# Substitutions in a minibinder against an ANTAR domain-containing protein

The target is an ANTAR domain-containing protein from Microbacteriaceae, possibly only part of the full-length chain. The binding site is a largely helical surface with a hydrophobic middle and polar and charged residues around its edges.

Target sequence: MHVISHAADNTREERINDAFVRVAGSLVADYDVVDLLSTLVYTCTQLLDVQAGGILLADGSGMLELVASTSEEAEIVEVMIVAAGAGPCIDSYKTGSVVSVPEIDADARDWPRFRRTALDQGFRAAHATPLRLHGEVIGAMNLLSTEAGALSERDAQLAQALADVATVGILHERSFRQPELVAAQLHLALDTRILVEQAKGVLAQVRSCTMSEAFDALREYARTHEVSLRAAAEGVVNRSISAEALVAQPH

Starting binder: SKLEKIEEELRELFDKIYEFMDENGSSLDDVMKILKNSKLFGKFPDESLEPFAKALILIIEIMLEDQ

A model of the two together, with the target as the first chain:
Amino acid sequence: MHVISHAADNTREERINDAFVRVAGSLVADYDVVDLLSTLVYTCTQLLDVQAGGILLADGSGMLELVASTSEEAEIVEVMIVAAGAGPCIDSYKTGSVVSVPEIDADARDWPRFRRTALDQGFRAAHATPLRLHGEVIGAMNLLSTEAGALSERDAQLAQALADVATVGILHERSFRQPELVAAQLHLALDTRILVEQAKGVLAQVRSCTMSEAFDALREYARTHEVSLRAAAEGVVNRSISAEALVAQPH
Amino acid sequence: SKLEKIEEELRELFDKIYEFMDENGSSLDDVMKILKNSKLFGKFPDESLEPFAKALILIIEIMLEDQ
Repeated sequence: MHVISHAADNTREERINDAFVRVAGSLVADYDVVDLLSTLVYTCTQLLDVQAGGILLADGSGMLELVASTSEEAEIVEVMIVAAGAGPCIDSYKTGSVVSVPEIDADARDWPRFRRTALDQGFRAAHATPLRLHGEVIGAMNLLSTEAGALSERDAQLAQALADVATVGILHERSFRQPELVAAQLHLALDTRILVEQAKGVLAQVRSCTMSEAFDALREYARTHEVSLRAAAEGVVNRSISAEALVAQPH
Repeated sequence: SKLEKIEEELRELFDKIYEFMDENGSSLDDVMKILKNSKLFGKFPDESLEPFAKALILIIEIMLEDQ
């Protein structure tokens, strides 16, 4: 029997459709890795019951680096995971499997620095999803919640499916067949992250808005003017683009 | 704009595959054929398209299971 409650199902179905279109649109539009990965992690925070997240990608030596985050709090956690060489994202990358931490205080004892840092930033639960394609793992996405509890199996599967869509973009035909191009994309992503974080900070201060709102404004400017997220961020940082101008949303 | 057209085509393609799967069940080969016939993905190599199709099928299966 296939009876659908259109009122309730349309809302959830519309949000899932919107999430897919947003992530796949970045892939089809051939935007850079930072735009694609930032779109992925922000989309997950908007679709799923999580409040923050970050993405780590492996470089050519297998070392993970932070390439996208949704907030300062998430960034602090992910930087500490990288510095410590230990945490849910590290294990997810190494195993190619989801790592669920339903209660950080109780369940993260094997990662003491992650546990301490995440709790200090106000997070109570974590969910690490591998970025993988054909059994090859290139990184991991960490999703962070301010309330204890695991993601439902359905929400965990949605996170994995959206991550898989994004991973196709990272491993596009040329990069998949030329490993040195993957390393170059990671290097560009790391440089771009610095500029984007600086631009978000400028926008948040000028507009008195959240970091998520600042990212959305930056992303919309880049999409509307058909420039890269990096170029938009660089323009905000060096003042060639007015921070006030980014507040006008295109329709 | 170019971005709006891409998004419109993605939504139409998503809806088409959703309706196909609702009526016929999931088949990677059938979804791949639909994607290959589309404007957006017709030139994608199979190596990139297959993992995209698998992810899309999973998303739609989750939506259909909520019924």

The 67-residue binder meets this surface mainly through its first and third helices. Each variant is built on, and compared with, the best design so far, called the reference. All structures and binding effects here come from computation, not experiment.

## Y18H + I62Y

With Y18H + I62Y, predicted affinity decreases sharply. Binder Tyr18 hydrogen-bonds to target Glu13, whereas the shorter histidine makes no lasting contact. Binder Ile62 lies against target Arg154, Gln157 and Leu158; tyrosine gives up Gln157, reaches Ile16 and hydrogen-bonds to Asp155. Nearby, binder Leu58 and Asp66 lose packing contacts. The large ring may crowd the third helix, but either substitution could be responsible.

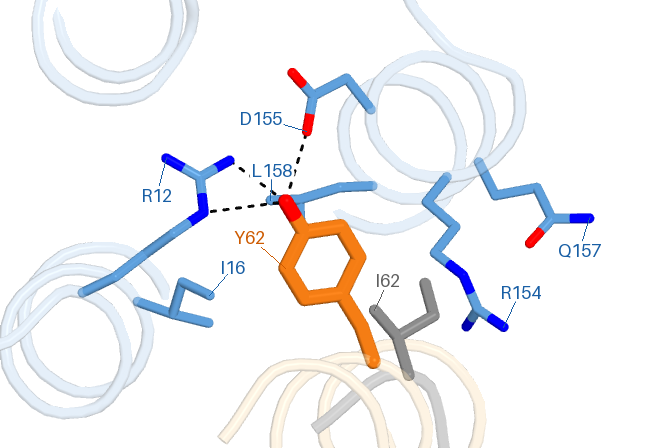
I62Y near target Ile16, Arg154, Asp155, Gln157 and Leu158, with the old side chain gray, the new one orange and target residues blue. Dashes in these pictures mark polar contacts in a single prediction; the discussion ignores those that don't recur across predictions.

## L10S + Q67F

L10S + Q67F ranks far lower than the reference. Binder Leu10 covers target Val21 and Ala24, while the small, polar serine reaches only Val21. At the binder's C-terminus, phenylalanine adds packing against target Glu13 where glutamine has no stable contact. Poorer coverage of the hydrophobic surface is the likelier cause.

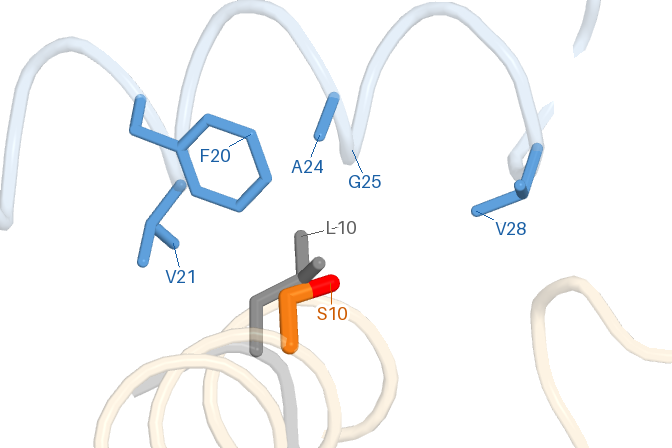
L10S beside target Phe20, Val21 and Ala24.

## E7D + L56F

E7D + L56F is predicted to destabilize the complex. Both positions keep their target partners, Val21 for Asp7 and Phe20 for Phe56, but the binder shifts. It gains packing elsewhere, including on target Asp164 and Val168, while losing its Phe41 contact with target Val28, its Phe52 contact with target Phe20 and the Tyr18 hydrogen bond. The bulkier residue at 56 may force this rearrangement.

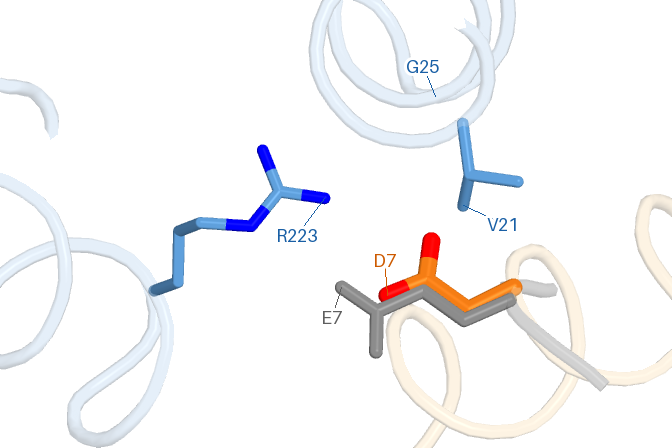
E7D with target Val21, Gly25 and Arg223.

## M63I + D66E

Predicted affinity increases with M63I + D66E, which becomes the reference. Binder Ile63 packs against target Glu13 and Ile16, as methionine does. Binder Asp66 forms a salt bridge with target Arg154; glutamate, one methylene longer, pairs with both Arg154 and Arg12. Binder Glu65 now also pairs with Arg154.

Better charge pairing plausibly explains the gain, though the branched isoleucine may contribute. The binder's Tyr18 hydrogen bond to target Glu13 disappears here too, so a favorable prediction does not require it.

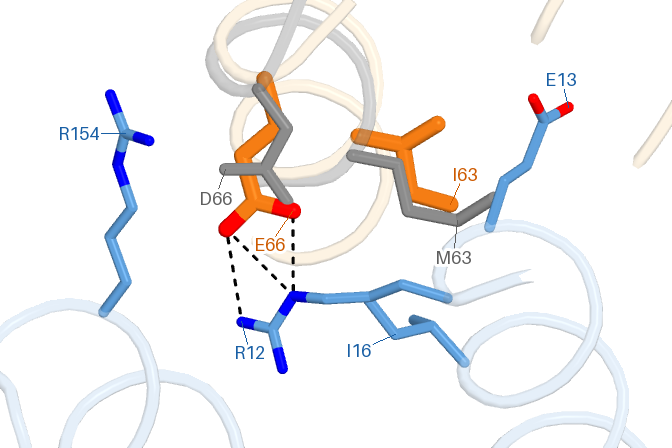
M63I and D66E with target Arg12, Glu13, Ile16 and Arg154.

## L10E + P45A

L10E + P45A is predicted to diminish binding greatly. Binder Glu10 retains leucine's contacts with target Val21 and Ala24 and adds a hydrogen bond to the Gly25 backbone. In the binder's loop, alanine loses only proline's faint contact with target His172, though it may also increase flexibility. Stripping water from a carboxylate is costly, and the new bond probably cannot repay that. Together with L10S, this suggests that position 10 needs a hydrophobic side chain.

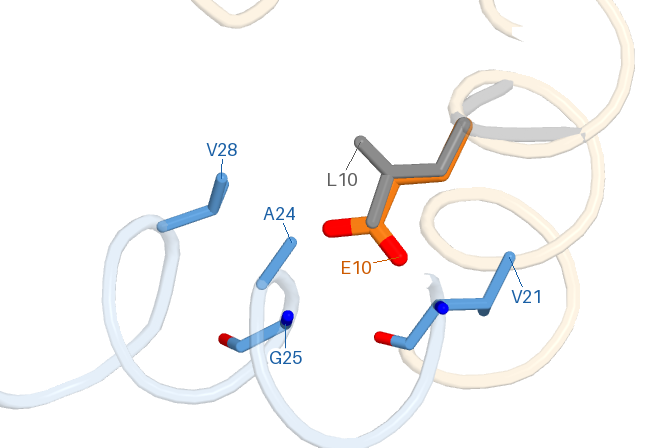
L10E near target Val21, Ala24 and Gly25, with the old binder overlaid on the new pose.

## D15K + E47L

D15K + E47L leaves predicted affinity essentially unchanged. Binder Asp15 only grazes target Asn17, and lysine finds no lasting partner. Binder Leu47 turns glutamate's marginal contact with target His134 into packing and a backbone hydrogen bond. These extra contacts bring no net benefit, and the reference stays.

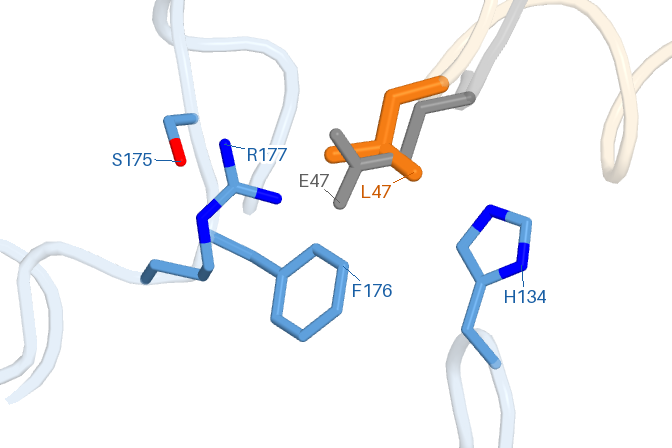
E47L beside target His134, Phe176 and Arg177.

## P51L + E65L

P51L + E65L ranks level with the reference. Binder Pro51 touches target Leu133, His134 and Val168, of which leucine keeps only Val168. Binder Leu65 cannot form glutamate's salt bridge and hardly reaches target Arg154. Neither the proline nor that salt bridge appears essential, perhaps because binder Glu66 is still available to pair with the arginine.

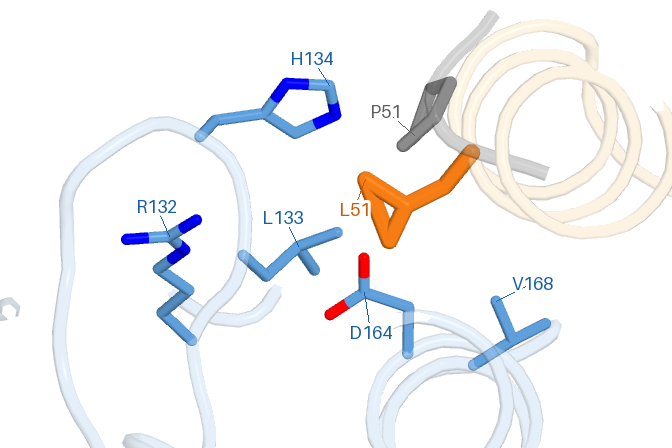
P51L with target Leu133, His134 and Val168.

## E7R + F52Y

A large decrease in predicted affinity follows E7R + F52Y. Binder Arg7 keeps the contact with target Val21 and adds Arg22, bringing like charges together. Binder Phe52 nestles among target Phe20, Ala24, Leu27 and Val165, whereas tyrosine retains only Leu27 and Val165. Binder Pro45 gains target Glu173, but binder Arg11 loses its hydrogen bond to target Asn17. A hydroxyl is probably hard to accommodate in the nonpolar pocket, although charge repulsion could also matter.

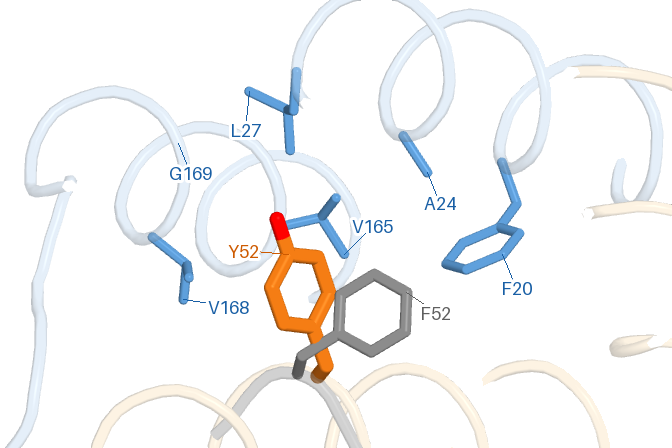
F52Y among target Phe20, Ala24, Leu27 and Val165.

## S48G + F52L

S48G + F52L has little predicted effect on binding. Glycine removes binder Ser48's hydrogen bond to target His172 and just brushes Val168. Binder Leu52 keeps only target Val165 from phenylalanine's pocket. The contacts do not explain why these losses cost so little. Comparison with F52Y hints that staying nonpolar matters more here than filling the pocket.

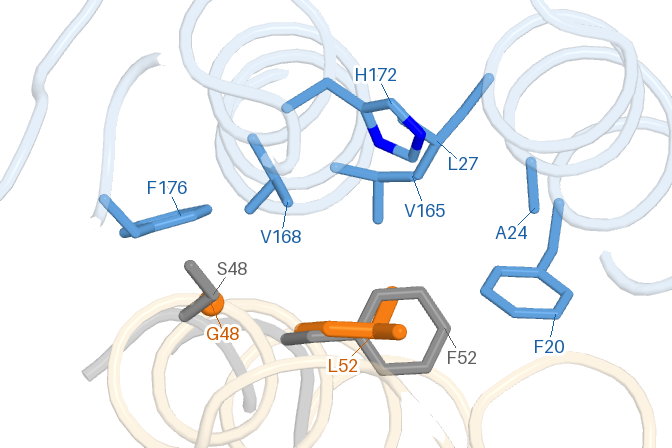
S48G and F52L with target Phe20, Leu27, Val165, Val168 and His172.

## F41Y + E65Y

F41Y + E65Y is predicted to destabilize the complex severely. Binder Phe41 rests on target Val28, a contact tyrosine fails to hold. Binder Tyr65 replaces the salt bridge to target Arg154 with a backbone hydrogen bond. Binder residues 10, 43 and 44 gain packing, while 51, 55 and 58 lose contacts along the third helix. Since E65L gives up the same salt bridge without an evident penalty, the hydroxyl at 41 is a plausible cause.

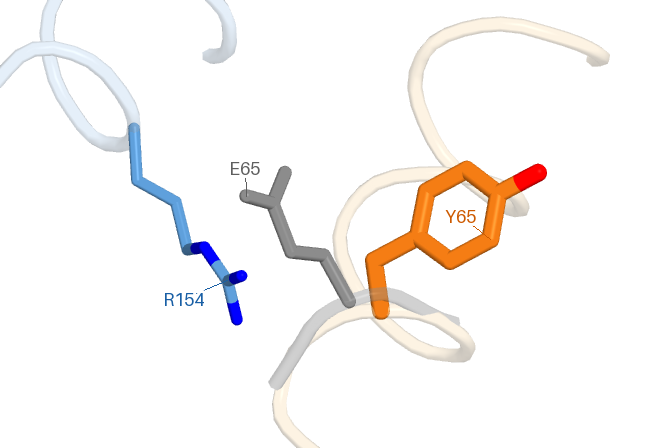
E65Y beside target Arg154.

## I6Y + I63T

I6Y + I63T ranks lower than the reference. Binder Tyr6 keeps isoleucine's contacts with target Val28 and Ala29. Binder Thr63, smaller and more polar than isoleucine, still touches target Glu13 but loses Ile16. Binder Arg11 also loses its hydrogen bond to target Asn17. Reduced hydrophobic packing at 63 is a reasonable explanation, though the larger ring at 6 cannot be excluded.

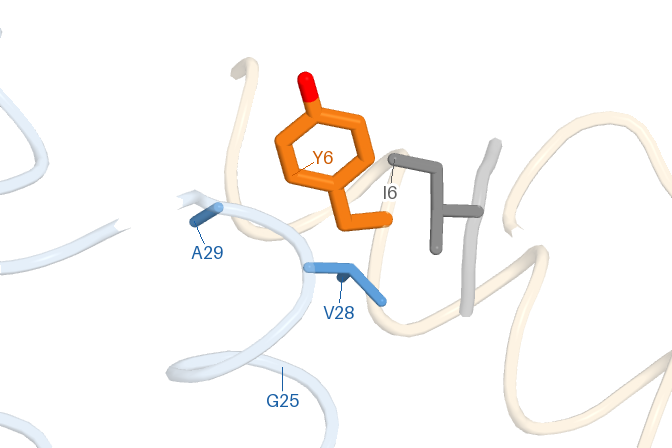
I6Y with target Gly25, Val28 and Ala29.

## F44Y + E65Y

Predicted affinity holds steady with F44Y + E65Y. Binder Phe44 lies against target His172, whereas tyrosine only skims Leu27 and Val28. Binder Tyr65 packs on target Arg154, and both binder salt bridges to that arginine, from 65 and 66, disappear. Those bridges therefore seem dispensable in this setting. The tolerance of E65Y also strengthens the suspicion that F41Y causes the earlier drop.

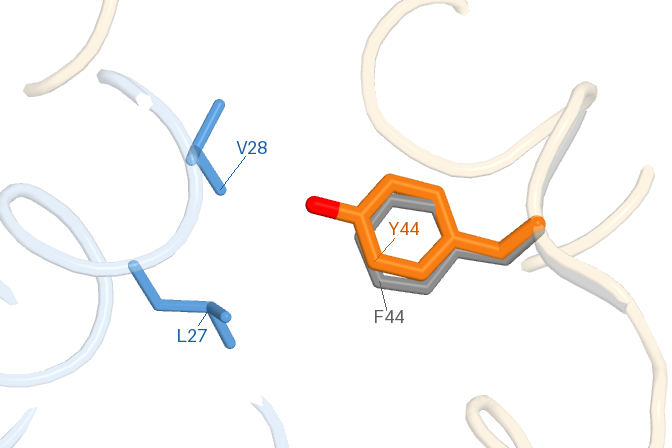
F44Y near target Leu27 and Val28, with the old binder overlaid on the new pose.

## P51Q + L58K

P51Q + L58K is predicted to boost binding and becomes the reference. Proline at binder position 51 offers only packing, against target Leu133, His134 and Val168. Glutamine keeps Leu133 and Val168 and hydrogen-bonds to target Thr167 and the backbones of Arg132, His134 and Asp164. Binder Lys58 retains leucine's contact with target Gln157 and adds Ala161, while binder Phe44 gains target Val168.

An amide can both donate and accept hydrogen bonds, which suits exposed backbone groups. The neutral result with leucine at 51 suggests that removing proline is not enough. The polar network is thus an attractive explanation, although Lys58 may share the credit.

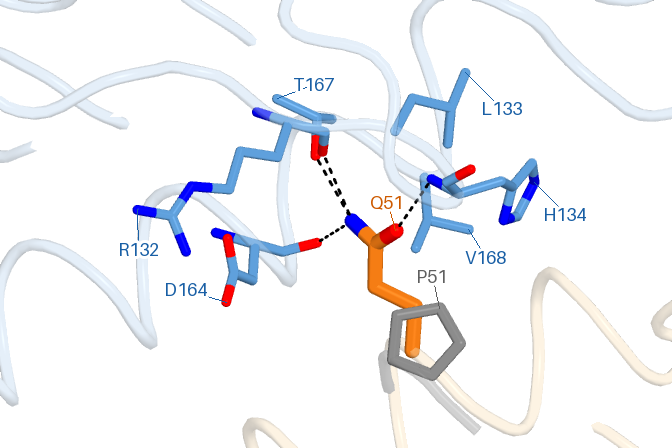
P51Q among target Arg132, Leu133, His134, Asp164, Thr167 and Val168.

## D15Q + F41M

D15Q + F41M ranks about the same as the new reference. Binder Gln15 loses aspartate's contact with target His2, and binder Met41 touches target Val28 more lightly than phenylalanine. Binder Lys43 gains a hydrogen bond to that valine's backbone, while binder Glu47 loses a salt bridge to target Arg177. Methionine may be tolerated at 41 because it is flexible and nonpolar.

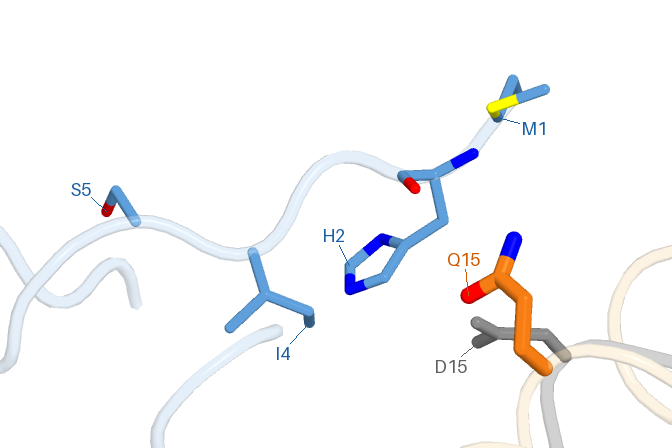
D15Q near target Met1, His2, Ile4 and Ser5.

## R11N + Q67N

R11N + Q67N neither boosts nor diminishes predicted binding appreciably. Binder Arg11 hydrogen-bonds to target Asn17, forms a salt bridge with Asp18 and packs on Val21; the shorter asparagine makes only glancing contacts. Binder Asn67 preserves the hydrogen bond that glutamine makes to target Glu13 in this reference. Arginine's polar interactions may be worth little because water competes for the same groups.

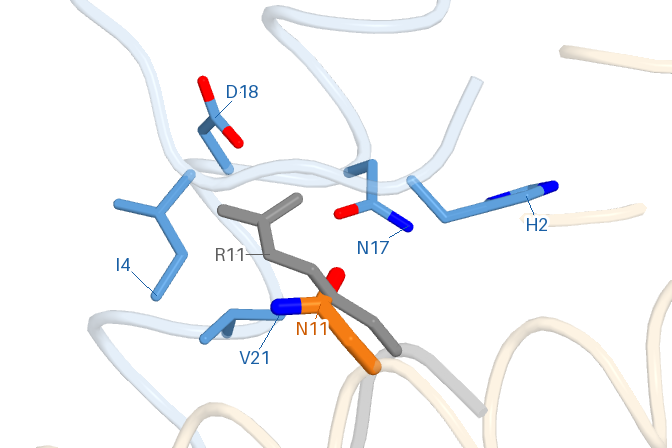
R11N with target His2, Ile4, Asn17, Asp18 and Val21.

## E7R + E19Q

With E7R + E19Q, the ranking is about unchanged. Binder Arg7 packs on target Val21 as glutamate does, and neither side chain at binder position 19 holds a target contact. Binder Ser48 gains a hydrogen bond to target His134, while binder Leu3 leaves target Arg223. This tolerance points toward F52Y as the problem in E7R + F52Y, although the reference has since changed.

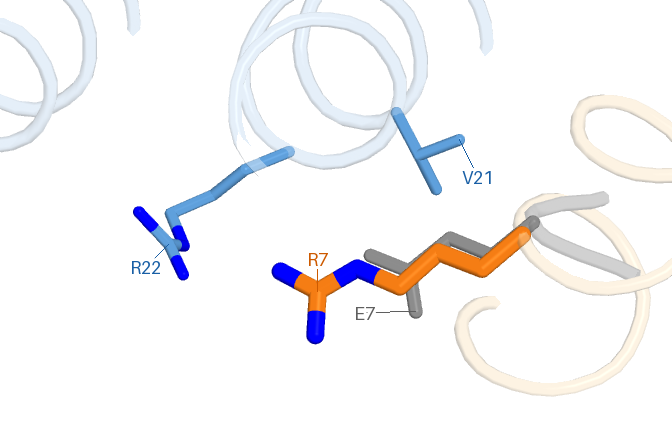
E7R beside target Val21 and Arg22.

## I6H + Q67N

I6H + Q67N is predicted to leave the complex about as stable as before. Binder His6 takes over isoleucine's packing on target Val28 and Ala29, and binder Asn67 again bonds to target Glu13. Binder Pro45 gains target Phe176 as binder Leu3 loses target Arg223. Position 6 evidently accepts a polar ring, which modestly supports blaming I63T for the decline with I6Y + I63T.

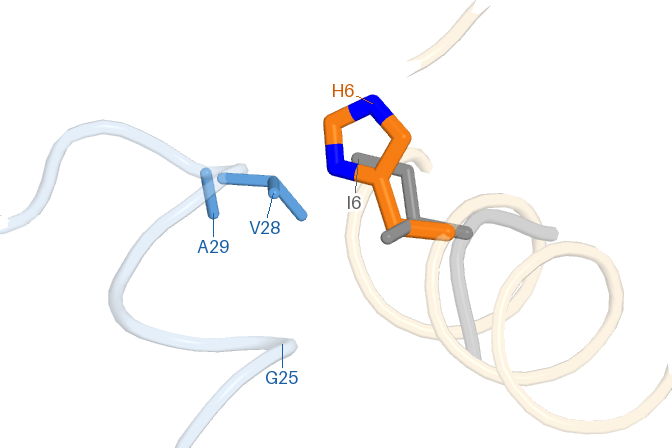
I6H with target Gly25, Val28 and Ala29.

## R11N + E47G

Predicted affinity barely moves with R11N + E47G. Binder Asn11 again gives up arginine's bonds to target Asn17 and Asp18. Binder Gly47 loses glutamate's salt bridge to target Arg177 and most of its contact with His134. As in the previous variant, binder Pro45 gains a contact and Leu3 loses one. Even together, these salt bridges seem to contribute little.

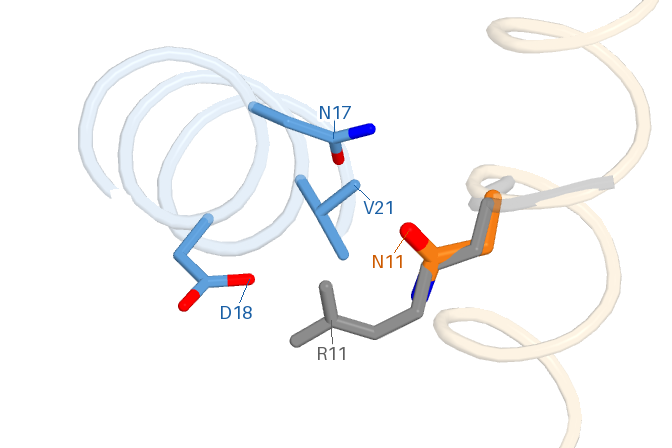
R11N near target Asn17, Asp18 and Val21.

## The final design

The best design carries P51Q + L58K + M63I + D66E. It ranks far higher than the starting binder and its interface is predicted with confidence, though whether it really binds is unknown.

Final binder: SKLEKIEEELRELFDKIYEFMDENGSSLDDVMKILKNSKLFGKFPDESLEQFAKALIKIIEIILEEQ

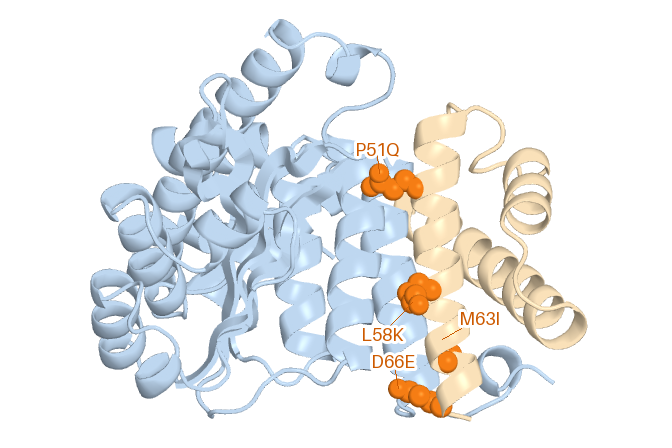
The whole final complex, with the target pale blue, the binder pale orange and side chains that differ from the start as orange spheres.

## What this target wants from a binder

The predictions favor a nonpolar center. Binder Leu10 covers target Val21 and Ala24, binder Phe41 meets target Val28, and binder Phe52 and Leu56 surround target Phe20, supported by binder Phe14 and Ile59. Leucine at 52 and methionine at 41 are tolerated. Further along the third helix, binder Ile62 and Ile63 cover target Leu158 and Ile16, respectively.

At the edges, the predictions favor side chains that reach several partners: glutamine at binder position 51 for the target backbone around Arg132, His134 and Asp164, and glutamate at 66 for target Arg12 and Arg154. These arrive with Lys58 and Ile63, respectively, so their individual contributions remain uncertain. Binder positions 6, 7, 11, 15, 47 and 65 each accept changes, and several salt bridges can be lost at little predicted cost.

The choices to avoid, each inferred from paired substitutions, are polar or charged residues at binder position 10, tyrosine at 41 or 52, larger aromatic rings in place of Leu56 or Ile62, and a small polar residue at 63.